The target was a methylated-DNA--protein-cysteine methyltransferase from Microbacteriaceae, a member of a family that repairs alkylated DNA.

Target sequence: MPSPVGRLELVAEGDRVVALSIATDGVLPLDHLDDRPSAVLAETSRQLGEYFAGLRTSFDVPVRLTGTPFQVAVWEALARVPHGGVTTYGALAQAAGRPGGARAVGGAVGANRLCILVPCHRVLGSDGRVTGFSAGDGVATKVRLLALEGSVLS

The site spanned the helix carrying Arg46 to Ala53, the loop from Gly54 to Ser58, and the stretch from Val143 to Gly150, with Pro4 and His83 nearby. The starting design was an 87-residue helical minibinder.

Starting sequence: NELSLEELIELYKFLRKRVEKPIEKNKEKLSKENPEVKEIFEQFYEVNARLMANMDDKEEMKKLTKERIELLKKLLEIFKKIEEEEQ

Every structure and binding outcome described here was computed, and none was measured. Each candidate was made from, and compared with, the best design so far, called the template. Swaps always refer to the binder.

The first candidate combined E6T and R68K. Glu6, in helix 1, had no steady contact, while Arg68, in helix 3, hydrogen-bonded to the backbone of the target's Leu148. In the prediction, the pair appeared to be neutral, and the template stayed. Neither new residue held on to the target, which suggests that the Arg68 bond was dispensable in this setting.

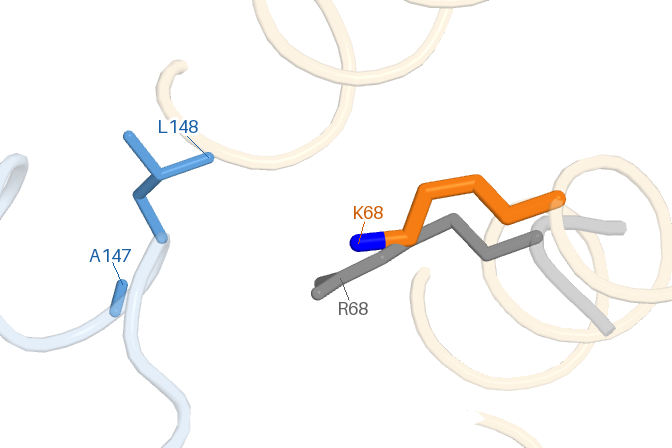
R68K near the target's Ala147 and Leu148, with the old side chain in gray, the new one in orange and target residues in blue. In every panel, a dashed line is a polar contact in that particular model; the discussion ignores those that don't recur across predictions.

F41W and M52D changed helix 2. Phe41 had rested on the target's Glu50, Ala53 and Leu55, and Met52 on its Pro4, Val5, Arg144 and Leu148. The swaps made predicted binding far weaker, and no reliable complex emerged. Burying a carboxylate in a mostly nonpolar patch is costly, and tryptophan may have been too bulky, but the two effects could not be separated.

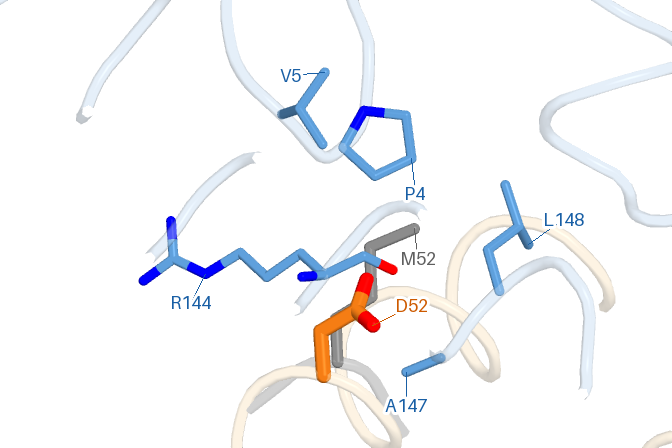
M52D, laid onto the template's pose, with the target's Pro4, Val5, Arg144 and Leu148.

Y45M and N48L also lay in helix 2. Tyr45 had hydrogen-bonded to the backbone of the target's Gly49 and packed against Gly49, Phe52 and Ala53. Asn48 had bonded to the backbone of Phe52 and Ala53 and touched Leu148. The computed effect on binding was negative. The binder shifted, placing Met45 on the target's Pro4 and Phe52 and Leu48 on its Ala53, Ser151 and Val152, while helix 1 let go of Gly54 and Thr57. Neither new side chain could replace the lost hydrogen bonds, which may have helped set the binder's position.

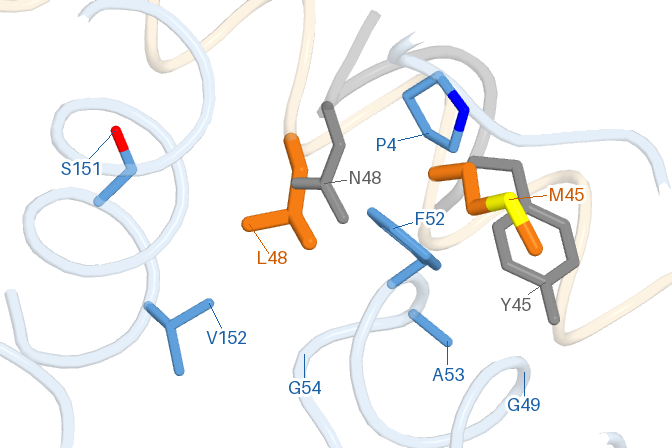
N48L and Y45M among the target's Pro4, Gly49, Phe52, Ala53, Ser151 and Val152.

In helix 1, K13I replaced a lysine lying against the target's Gly150, and I23L an isoleucine lying against its Glu50 and Leu55. Checked in silico, the candidate looked like a downgrade. It had no dependable pose, so there were no contacts to explain the loss.

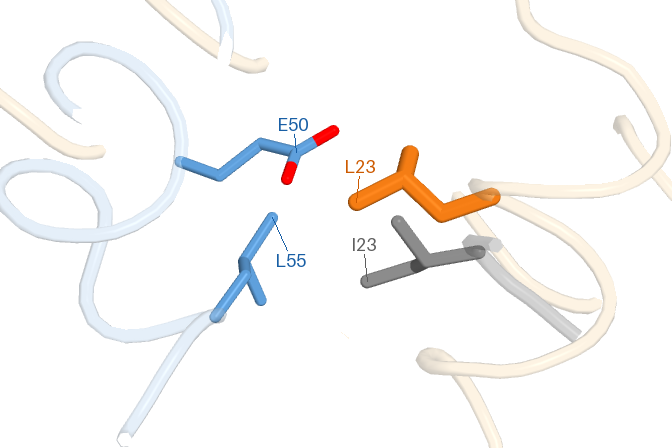
I23L beside the target's Glu50 and Leu55.

Next came F44L, in helix 2, and M55V, in the loop after it. Phe44 had covered the target's Ala53 and Leu55, and Met55 its Val143, Arg144 and Ala147. The pair rendered the modelled binder far stickier, and this candidate became the template. Leu44 kept the contact with Leu55, and Val55 those with Val143 and Arg144. Elsewhere, the binder's Arg16 gained a hydrogen bond to the backbone of Glu149 and its Tyr45 reached Pro4, although its Tyr12 lost a bond to Gly54 and its Glu24 a salt bridge to Arg56. Smaller hydrophobic side chains may have let the binder seat better, with neither swap earning the credit alone.

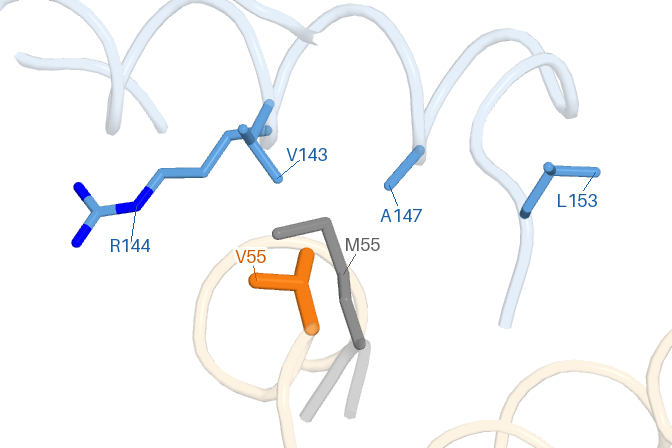
M55V with the target's Val143, Arg144 and Ala147.

E2D altered an N-terminal residue with no steady contact, and K27S a helix 1 lysine close to the like charges of the target's Arg46 and Arg56. According to the calculation, the pair appeared to be neutral and was not kept. Asp2 stayed clear, while Ser27 hydrogen-bonded to the target's Arg46 and Glu50. Trading repulsion for hydrogen bonds may have mattered little at an edge where water competes for polar groups.

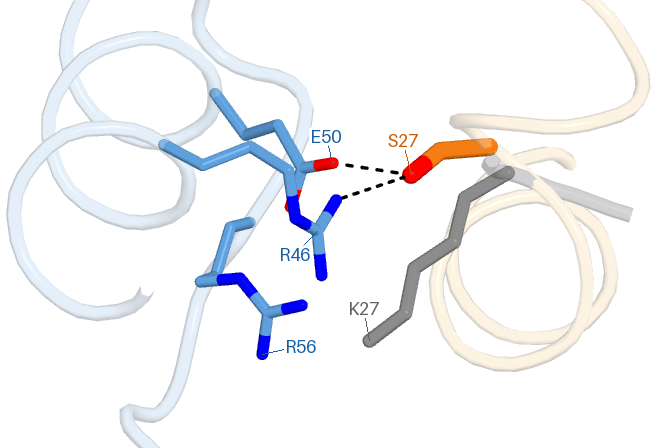
K27S near the target's Arg46, Glu50 and Arg56.

L5Q and N48S followed. Leu5, in helix 1, had no lasting contact, and Asn48 still bonded to the backbone of the target's Phe52 and Ala53 and touched Leu148. The swaps made predicted binding no different, leaving the template in place. Gln5 remained free, and Ser48 retained the bond to Phe52. The binder's Tyr12 regained Gly54 as its Arg16 lost the bond to Glu149. A small hydrogen-bond donor seemed sufficient at position 48.

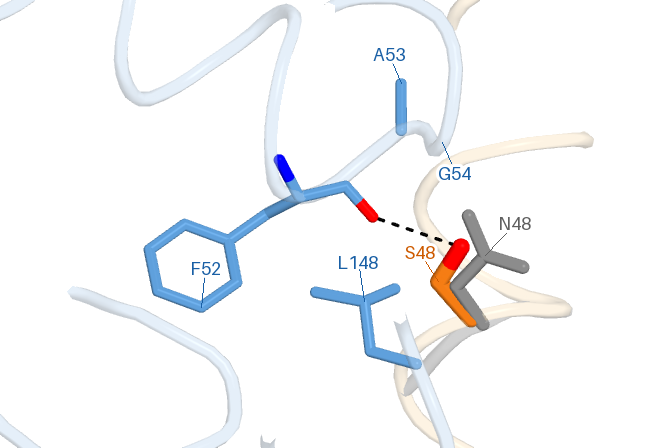
N48S with the target's Phe52, Ala53 and Leu148.

R16K and E24D both preserved charge in helix 1. Arg16 had packed against and hydrogen-bonded to the target's His83 and bonded to the backbone of Glu149, whereas Glu24 by then had no steady partner. The expected effect on binding was negative. Lys16 merely rested on the target's Gly54, and Asp24 found no partner. The likely cost was arginine's flat guanidinium group, which can bridge separate acceptors more readily than lysine's amine.

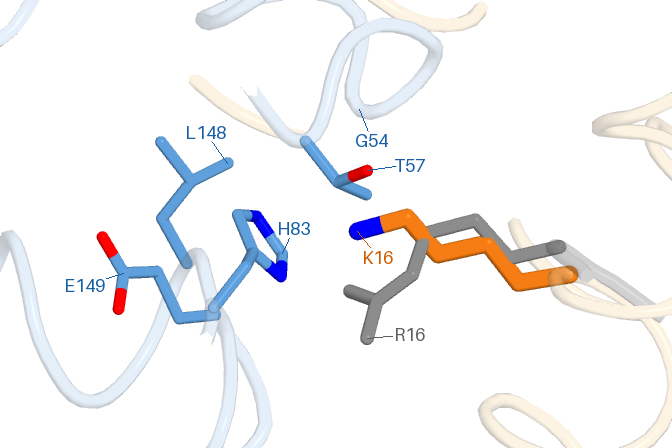
R16K with the target's Gly54, His83 and Glu149.

L44D and Y45F changed neighbors in helix 2. Leu44 had lain against the target's Leu55, and Tyr45 against its Pro4, Phe52 and Ala53. On computational inspection, this looked like a major downgrade, with no trustworthy pose. Pressing a charge against Leu55 seemed the likelier cause, though the missing tyrosine hydroxyl could have contributed.

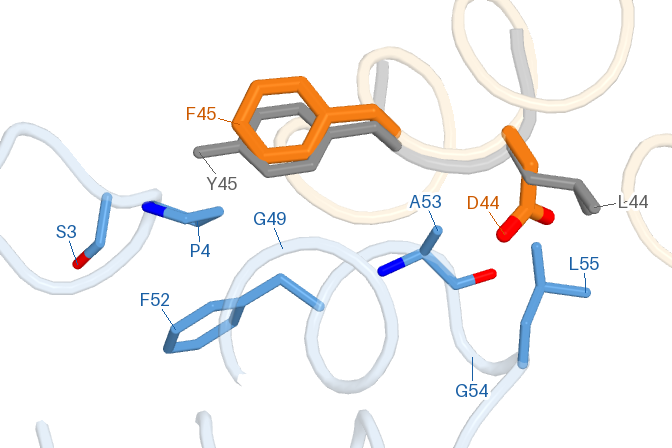
Y45F and L44D, laid onto the template's pose, with the target's Pro4, Phe52, Ala53 and Leu55.

E28N replaced a helix 1 glutamate that formed a salt bridge with the target's Arg46, and K32D a lysine in the following loop with no steady contact. Together they rendered the binder stickier in the model, and both entered the template. Neither new residue engaged the target, but the binder's Phe41 gained packing against Gly49, Glu50 and Ala53, and its Lys27 no longer sat close to Arg46. The benefit was probably indirect, with a small adjustment in fit outweighing the salt bridge.

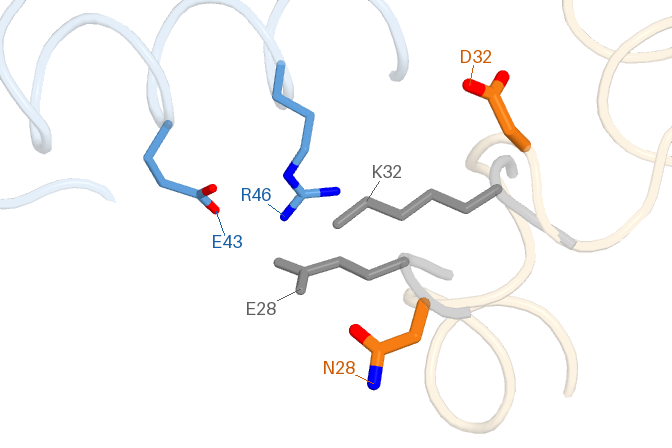
E28N and K32D, with the target's Glu43 and Arg46.

Another helix 1 candidate carried I9E and E20F. Ile9 had packed against the target's Gly150 and Val152, and Glu20 had hydrogen-bonded to its Thr57. In the prediction, the pair appeared to compromise binding severely. Glu9 only grazed Gly150, Phe20 lay on the target's Leu55 and Arg56, and the binder's Arg16 lost its packing on His83 and its bond to Glu149. Putting charge at a nonpolar contact and a ring at a polar one plausibly unseated the helix.

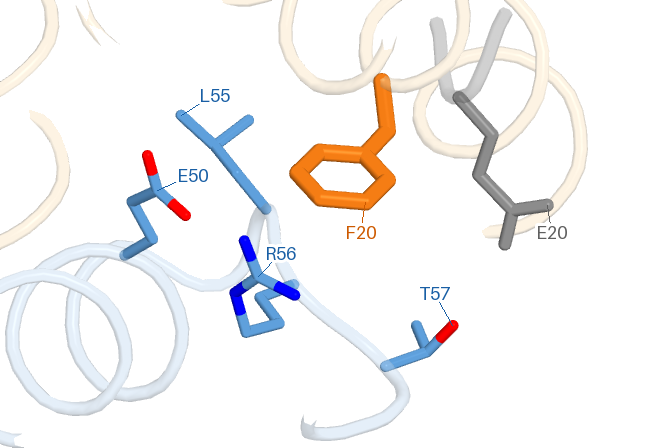
E20F with the target's Leu55, Arg56 and Thr57.

K13I was then paired with R16L. Lys13 had touched the target's Gly150 and hydrogen-bonded to its backbone, and Arg16 had held His83 and Glu149. These swaps made computed binding far weaker. Ile13 just brushed His83 and Glu149, Leu16 moved to the target's Gly54, Leu55 and Thr57, and the binder's Phe41 lost its recently gained packing. Aliphatic side chains cannot donate hydrogen bonds to backbone carbonyls, which probably explained much of the loss.

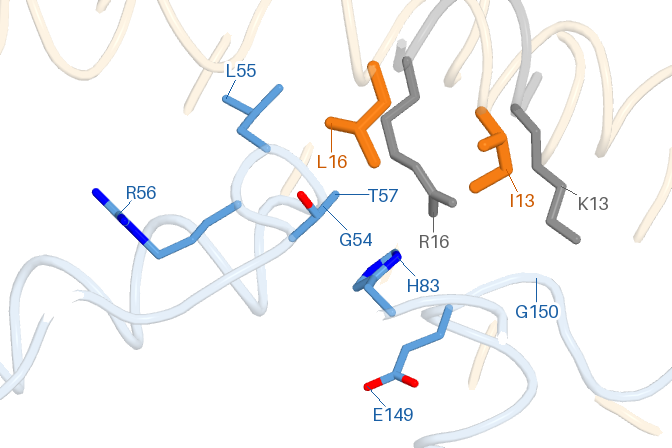
R16L and K13I with the target's Gly54, Leu55, Thr57, His83, Glu149 and Gly150.

I23Y and L72A involved helices 1 and 3. Ile23 had packed against the target's Leu55, which Leu72 only skimmed. The predicted effect on binding was positive, and both swaps were carried forward. Tyr23 covered the target's Glu50 as well as Leu55, and the binder's Glu20 added packing and a backbone hydrogen bond at Thr57. Ala72 made no steady contact, and the binder's Leu75 left Leu55. The broad ring may have filled this edge better, perhaps helped by the room that alanine freed.

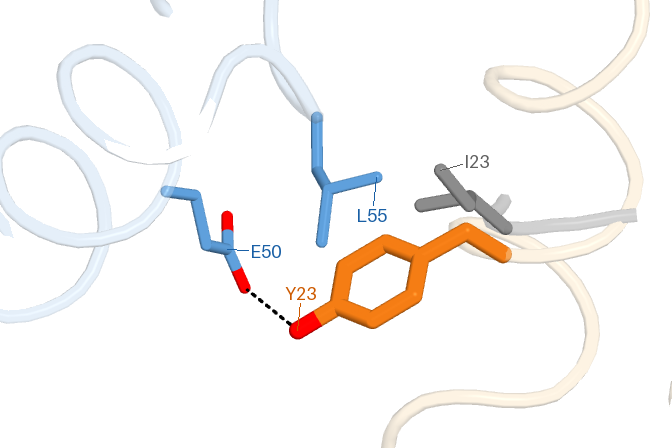
I23Y against the target's Glu50 and Leu55.

S31K, in helix 1, and E42A, in helix 2, changed residues with no steady target contact. Tested by computation, the candidate looked like a downgrade. Lys31 grazed the target's Arg46, Ala42 touched nothing consistently, and the binder's Leu75 returned to Leu55. Repulsion from Arg46 was possible, but so faint a contact did not clearly explain the result.

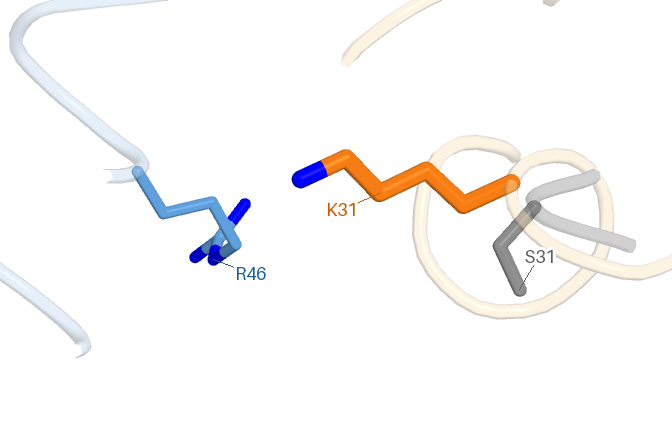
S31K near the target's Arg46.

K17S replaced a helix 1 lysine with no steady partner, and A49T a helix 2 alanine touching the target's Pro4. The pair left the modelled binder no more or less sticky, and the template stood. Ser17 stayed clear and Thr49 still met Pro4, so there was apparently room for a slightly larger side chain. The binder's Arg16 lost its hydrogen bond to His83 without evident cost.

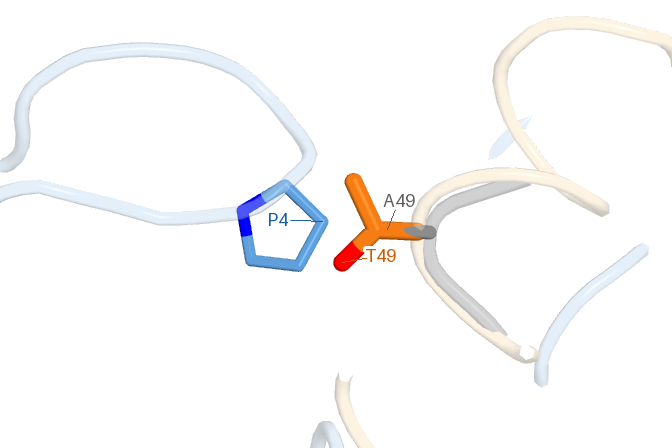
A49T beside the target's Pro4.

E20K and R68V changed helices 1 and 3. Glu20 had packed against the target's Thr57 and bonded to both its side chain and backbone, and Arg68 had bonded to the backbone of Leu148. According to the calculation, the pair appeared to compromise binding heavily, and no credible pose was found. Since the Arg68 bond had been expendable earlier, suspicion fell on Lys20, whose amine cannot accept hydrogen bonds. Valine's poor fit to helices could also have mattered.

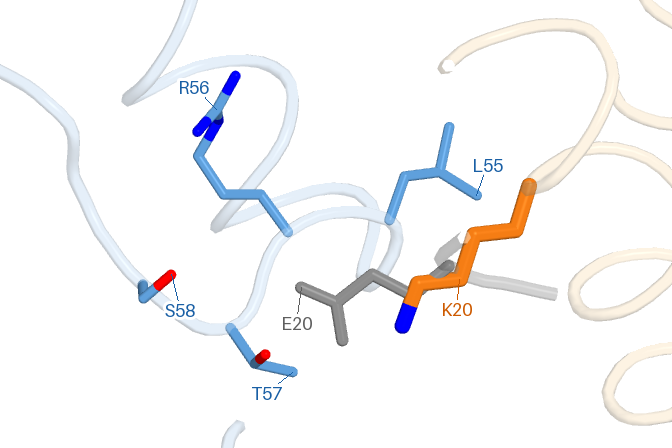
E20K with the target's Leu55, Arg56, Thr57 and Ser58.

The best design overall was the template carrying F44L, M55V, E28N, K32D, I23Y and L72A. It was predicted to bind far better than the starting design, with a confidently modelled interface.

Final sequence: NELSLEELIELYKFLRKRVEKPYEKNKNKLSDENPEVKEIFEQLYEVNARLMANVDDKEEMKKLTKERIELAKKLLEIFKKIEEEEQ

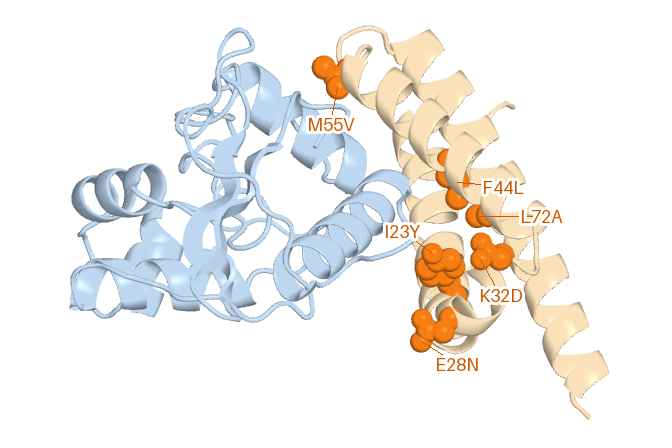
The final complex, with the target in pale blue, the binder in pale orange and side chains that differ from the start as orange spheres.

Because the swaps came in pairs, the preferences at single positions remained inferences. The predictions favored a hydrophobic face on the binder, with Tyr23, Phe41 and Leu44 around the target's Leu55, Tyr45 and Met52 over its Pro4 and Phe52, and a compact Val55 against its Val143 and Arg144.

They also favored well-placed polar groups around that face. On the binder, these were Lys13 and Arg16 for the backbone of the target's Gly150 and Glu149, Glu20 as an acceptor for its Thr57, and asparagine or serine at position 48 for the backbone of its Phe52. Salt bridges to the target's Arg46 and Arg56 appeared optional. The changes to avoid, by these predictions, were acidic residues at binder positions 9, 44 and 52, loss of the hydrogen-bonding side chains at 13, 16, 20 and 48, and, less certainly, added positive charge near the target's Arg46.